The binder covers an arginine-rich patch of loops and adjoining helix on arsenate reductase from Roseobacteraceae.

The target sequence is: MITLWHNPRCSKSRQTLGLIEQAKVDVTIRRYMDDAPTKAELLAASKALGLRPIDMMRTGEAKFKELNLSKTSSDDDLLRAMAEFPVLIERPIAFKGTAAIIGRPPEAIKPLWAGGASR

The starting design, an 88-residue minibinder, is: GSNAEELWRLYMEMAAAKTDEAKADILRRMERVGKRAGMSEEDVKEFLRLTRELFSRAAKGEIEFDDVEMELFEAFPALEKYFPEYNQ

A model of the two together, with the target as the first chain:
């Protein structure tokens, strides 16, 4: 089971969903722009990605500058900003268990189902 | 497929297009998709104008290519009626 934080207005998000579906892997779609992740969910996502909150954000977004956010902003401030303004969240993010991968490029997510055969 | 699926393919082609001739051909195909989706003549003209402008900005690095569609719907909200899949 993969959970995908999906934005249908983003081509990489659509391509990533296409790869999951082509692989016949069960997927649950989270429309995070309409069903914003909580601060707690974003912290969990940061840990699952192995990324600091700043590194899972779209820092080129106008909203990022409007809020006066920067690399020196606290993780708490960054997580709160993403929860309030989900446009700031990098997309797509694919989750399986405690692991997560940003689908940039979309093919980067394949280890979530292809890499498990090593056992 | 649907008009939205064809438009999604055309956006990917446009992002990869390397010549002005290829870009012009892709825009003509987008025009046909817009007309097929029920756009008025005025809406088709605005759709194409904004699409051309946004891809130009993306090619210059002012925005990312995969942000073009979000920017387009922000600038031209009427598109939601023609391509409801962008809200699903």
């Amino acid at each position: 089971m993969i959970t995908l934080w999906h934005n249908p207005r983003c081509s990489k998000s659509r391509q990533t969903l296409g790869l999951i579906e082509q692989a016949k892997v069960d997927v649950t779609i989270r429309r995070y722009m309409d069903d914003a992740p909580t601060k707690a969910e974003l912290l969990a996502a940061s840990k699952a990605l192995g990324l600091r909150p700043i590194d899972m954000m779209r820092t080129g977004e106008a909203k990022f500058k409007e809020l006066n956010l920067s690399k020196t902003s606290s993780d708490d401030d960054l997580l709160r900003a993403m929860a309030e303004f989900p446009v700031l969240i990098e997309r797509p993010i694919a989750f399986k268990g405690t692991a997560a991968i940003i689908g940039r490029p979309p093919e980067a997510i394949k280890p979530l189902w292809a890499g498990g055969a090593s056992r | 497929g649907s008009n939205a699926e064809e438009l999604w393919r055309l956006y990917m082609e446009m992002a990869a297009a390397k010549t002005d001739e290829a870009k012009a051909d892709i825009l003509r195909r987008m025009e046909r998709v817009g007309k097929r989706a029920g756009m008025s003549e005025e809406d088709v003209k605005e759709f194409l104008r904004l699409t051309r402008e946004l891809f130009s900005r993306a090619a210059k690095g002012e925005i990312e290519f995969d942000d073009v569609e979000m920017e387009l719907f922000e600038a031209f909200p009427a598109l939601e009626k023609y391509f409801p899949e962008y809200n699903q």

All structures and binding outcomes described here are computed, not measured. Each candidate is made from the running best, initially the starting design, and is compared with it.

The first candidate carries Y86→L in a binder loop, where the tyrosine lies against target R9 and shares a backbone hydrogen bond with it. After this substitution, the predicted affinity is much lower. The binder cannot be placed reliably, so the new contacts are unknown, but leucine plausibly misses the tyrosine's ring, its hydroxyl or both.

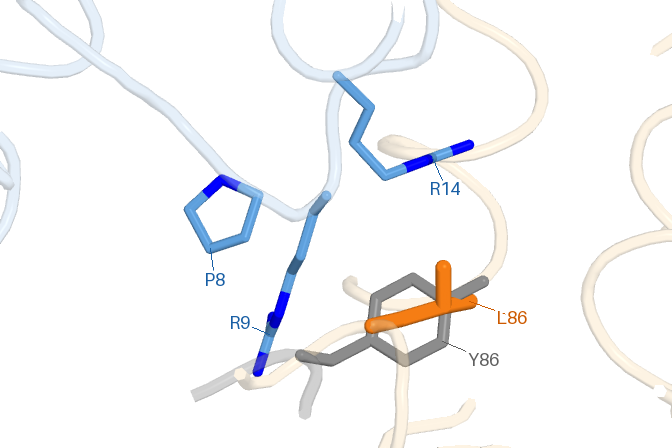
Y86→L is shown with target P8, R9 and R14, with the old side chain gray, the new one orange and target residues blue. These views use one predicted model apiece and draw its polar contacts as dashes; some don't hold up in repeat predictions, and the text doesn't count them.

In helix 1, M12→E replaces a methionine that rests against target Q15. Given this change, the model would expect improved binding, and the candidate becomes the running best. E12 forms a hydrogen bond to Q15, suggesting that a carboxylate suits this polar amide better than a nonpolar side chain does.

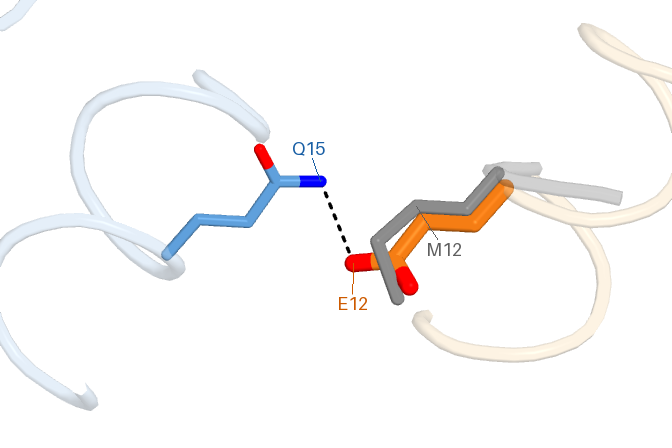
M12→E is shown with target Q15.

E69→W, in helix 4, replaces a glutamate that forms a salt bridge with target R14. The substitution is predicted to leave the binder holding the target far less tightly. No dependable binding arrangement emerges, probably because tryptophan removes the charge that pairs with R14 while adding considerable bulk.

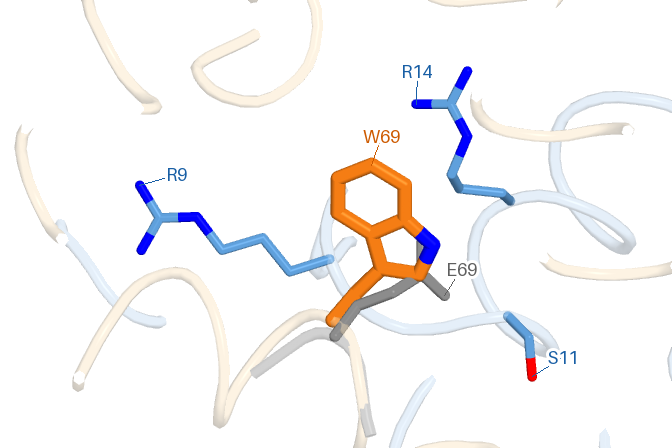
E69→W is shown with target R9, S11 and R14.

The next candidate combines M70→I and F73→L, at two helix 4 positions that both pack against target R9. After the paired substitutions, the computed affinity is higher, and both are carried forward. I70 and L73 still contact R9, while binder D66 loses a backbone hydrogen bond to target R91. The branched side chains may fit better around the arginine, but neither substitution can be credited alone.

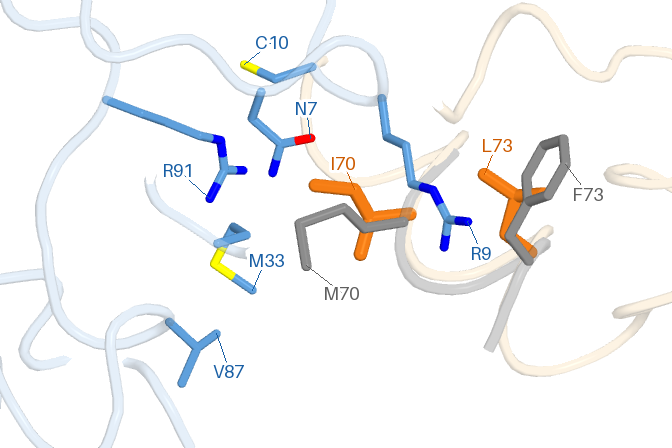
M70→I and F73→L are shown with target N7, R9, C10, M33, V87 and R91.

Y86→H puts a smaller, polar ring in place of the tyrosine that contacts and hydrogen-bonds to target R9. Given histidine here, the model would expect greatly diminished binding. The binder's position is left uncertain, and it seems that a ring able to form hydrogen bonds is insufficient without tyrosine's size and reach.

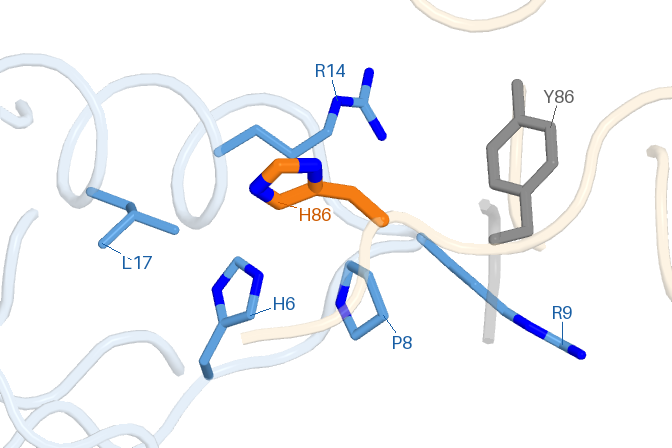
Y86→H is overlaid on the earlier design's pose, with target H6, P8, R9, R14 and L17.

D66→F alters a helix 4 aspartate that touches target C10 and K12 and forms a salt bridge with R104. By prediction, this leaves the binder attached much less tightly. The complex cannot be modelled with confidence; a bulky, uncharged ring is presumably a poor match for such basic surroundings.

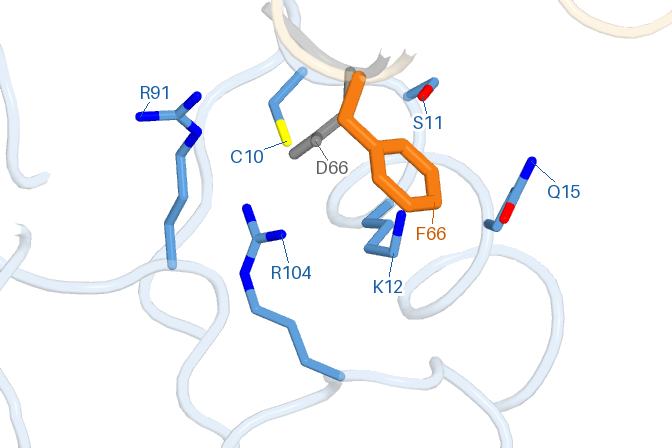
D66→F is overlaid on the earlier design's pose, with target C10, S11, K12, Q15, R91 and R104.

At the neighboring position, D67→E lengthens an acid that forms salt bridges with target R58 and R91. After this substitution, the predicted affinity is lower. E67 keeps both bridges, so the contacts do not explain the decline, although the extra methylene may cost something in geometry or flexibility.

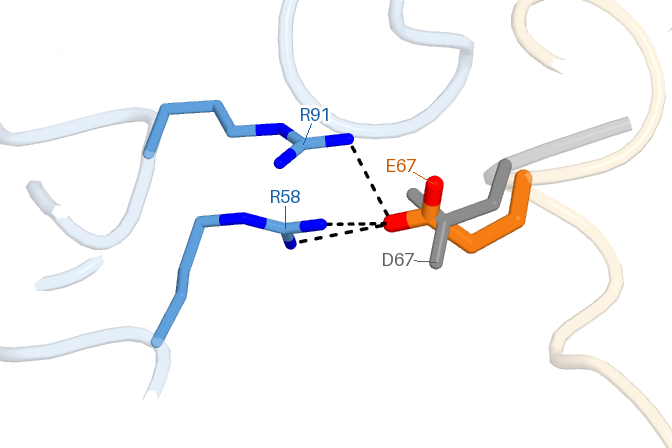
D67→E is shown with target R58 and R91.

Y86→F removes only the hydroxyl from the loop tyrosine beside target R9. Given this change, the expected binding is sharply diminished. F86 still lies against R9, but the backbone hydrogen bond is gone. The hydroxyl therefore appears to support that bond, and ring packing alone seems unable to compensate.

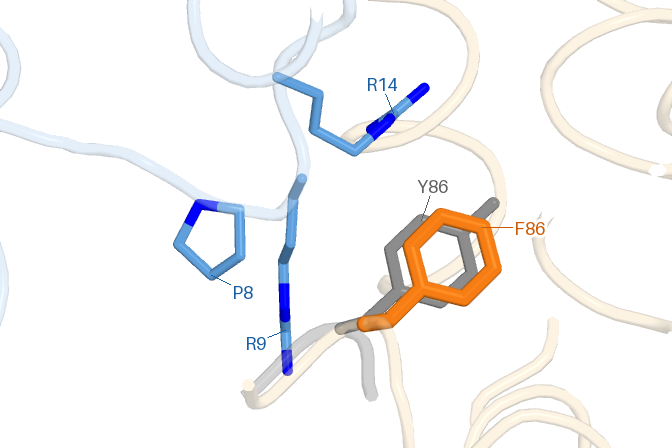
Y86→F is shown with target P8, R9 and R14.

Y86→E exchanges the same tyrosine, with its packing and hydrogen bond to target R9, for an acid. In the model, this leaves the binder gripping the target far less tightly. No trustworthy placement is found, which suggests that a charge complementary to R9 cannot stand in for a hydroxyl held on a rigid ring.

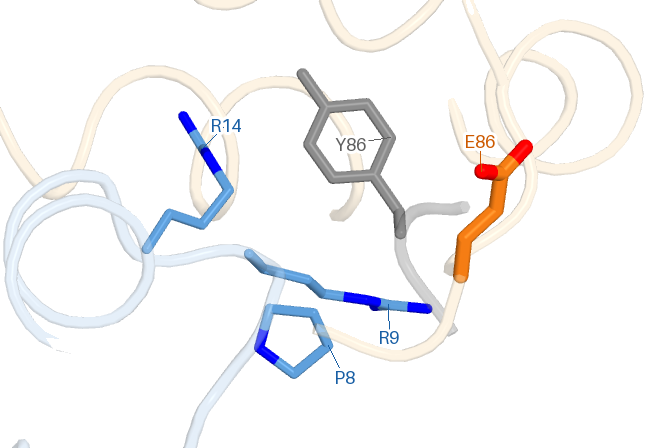
Y86→E is overlaid on the earlier design's pose, with target P8, R9 and R14.

E12→R reverses the charge of the helix 1 residue that hydrogen-bonds to target Q15. After the reversal, the computed affinity is lower. R12 only grazes Q15, and its positive charge is probably unwelcome near a target helix that also carries K12 and R14.

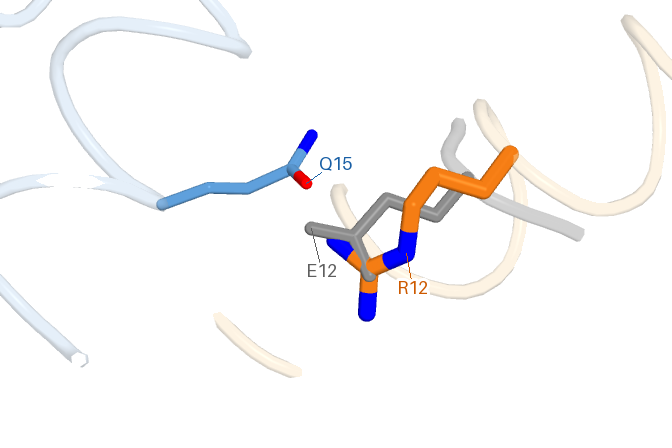
E12→R is shown with target Q15.

Also in helix 1, W8→F shrinks an aromatic side chain that sits against target R14. Given phenylalanine here, the model would expect improved binding, and the substitution joins the running best. F8 keeps the contact with R14, while binder E12 loses its hydrogen bond to Q15. These contacts do not account for the gain, though the smaller ring may be easier to accommodate.

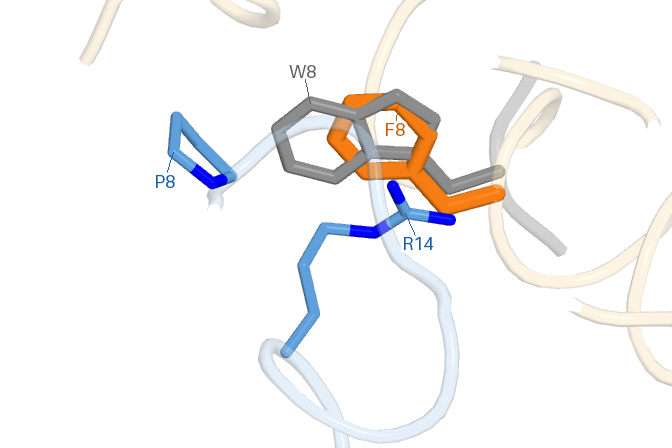
W8→F is shown with target P8 and R14.

E69→D shortens the helix 4 acid that pairs with target R14. The change is predicted to leave the binder holding on much less tightly. D69 still bridges to R14, but binder D66 loses a salt bridge that it makes with target R91 in the running best. One possibility is that reaching R14 with a shorter side chain shifts helix 4 at the expense of D66.

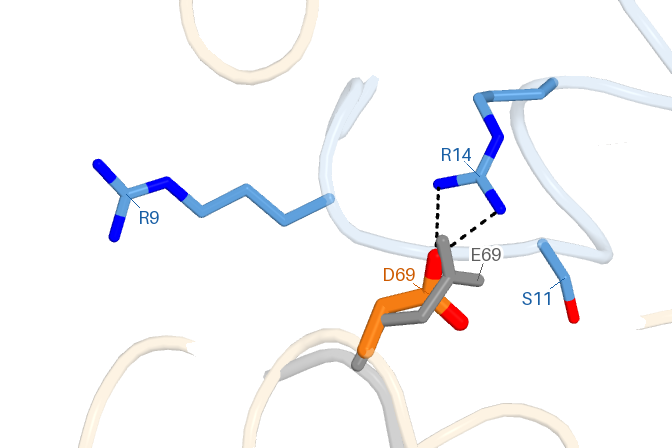
E69→D is shown with target R9, S11 and R14.

E64→M changes a binder loop residue that has no consistent contact with the target. After this substitution, the modelled affinity is lower. M64 settles against target R58, binder D66 gains a salt bridge to R58 but loses its contact with target K12, and binder E12 regains its hydrogen bond to Q15. The contacts give no clear explanation; removing a negative charge near a basic surface may outweigh the additions.

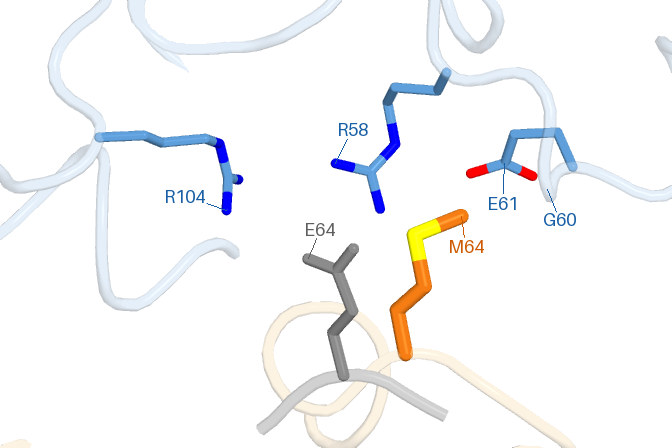
E64→M is shown with target R58, G60, E61 and R104.

Y86→L is now made in a binder carrying F8, E12, I70 and L73, where the tyrosine retains its packing and hydrogen bond with target R9. Given leucine in this setting, the model would expect greatly diminished binding. The binder again lacks a reliable placement, so the intervening substitutions apparently do not relieve its dependence on tyrosine.

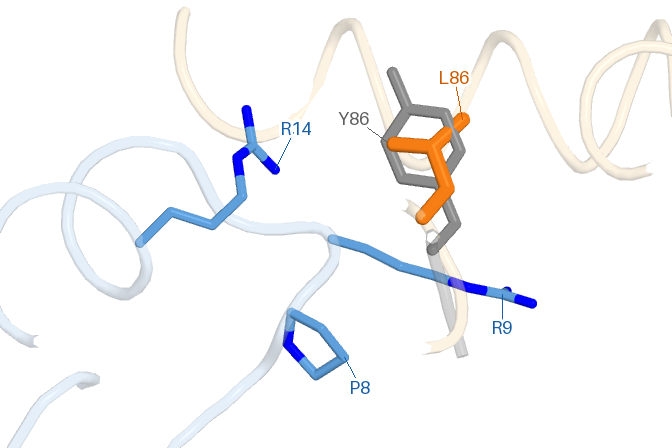
Y86→L is shown with target P8, R9 and R14.

D67→F places an aromatic ring where aspartate pairs with target R58 and R91. According to the prediction, this leaves the binder bound far less tightly. No well-defined complex results, probably because phenylalanine cannot balance the charge of either arginine, as even glutamate can at this position.

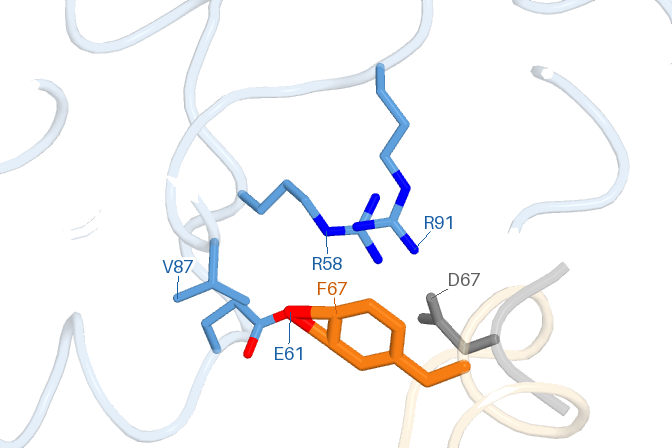
D67→F is shown with target R58, E61, V87 and R91.

In helix 5, E80→R replaces a glutamate that forms a salt bridge with target R9. After this substitution, the predicted affinity is lower. R80 sits close to R9, so an attraction has likely become a repulsion between like charges.

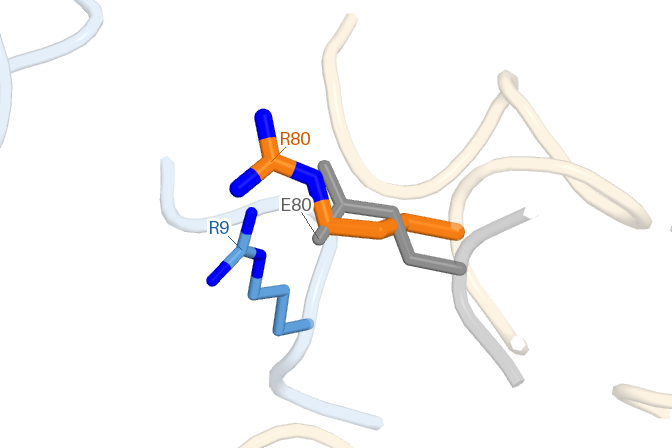
E80→R is shown with target R9.

The best design overall carries W8→F, M12→E, M70→I and F73→L. Its predicted binding is much stronger than that of the starting design, and its interface is modelled with confidence.

Its sequence is: GSNAEELFRLYEEMAAAKTDEAKADILRRMERVGKRAGMSEEDVKEFLRLTRELFSRAAKGEIEFDDVEIELLEAFPALEKYFPEYNQ

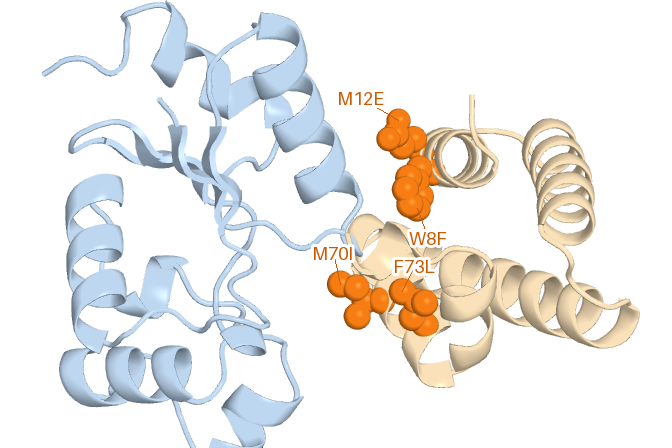
The whole final complex is shown with the target pale blue, the binder pale orange and the side chains that differ from the start as orange spheres.

The predictions favor a binder that meets this target's arginines with acids of the appropriate length. On helix 4, these are aspartate at 66 for target R91 and R104, aspartate at 67 for R58 and R91, and glutamate at 69 for R14. Around target R9, they favor tyrosine at 86, hydroxyl included, glutamate at 80, and the aliphatic pair I70 and L73, tested only together. Binder N87 hydrogen-bonds to R9, and both N87 and Q88 make backbone hydrogen bonds with target R31, although their importance is untested. On helix 1, the preferred residues are phenylalanine at 8 against R14 and glutamate at 12, which in the final design touches Q15 without a hydrogen bond.

The predictions disfavor replacing Y86, exchanging the helix 4 acids for aromatic rings, introducing positive charge at 12 or 80, and trading the acid at 64 for methionine. Even swaps between aspartate and glutamate at 67 and 69 weaken predicted binding, so keeping a salt bridge is no assurance that a substitution suits this surface.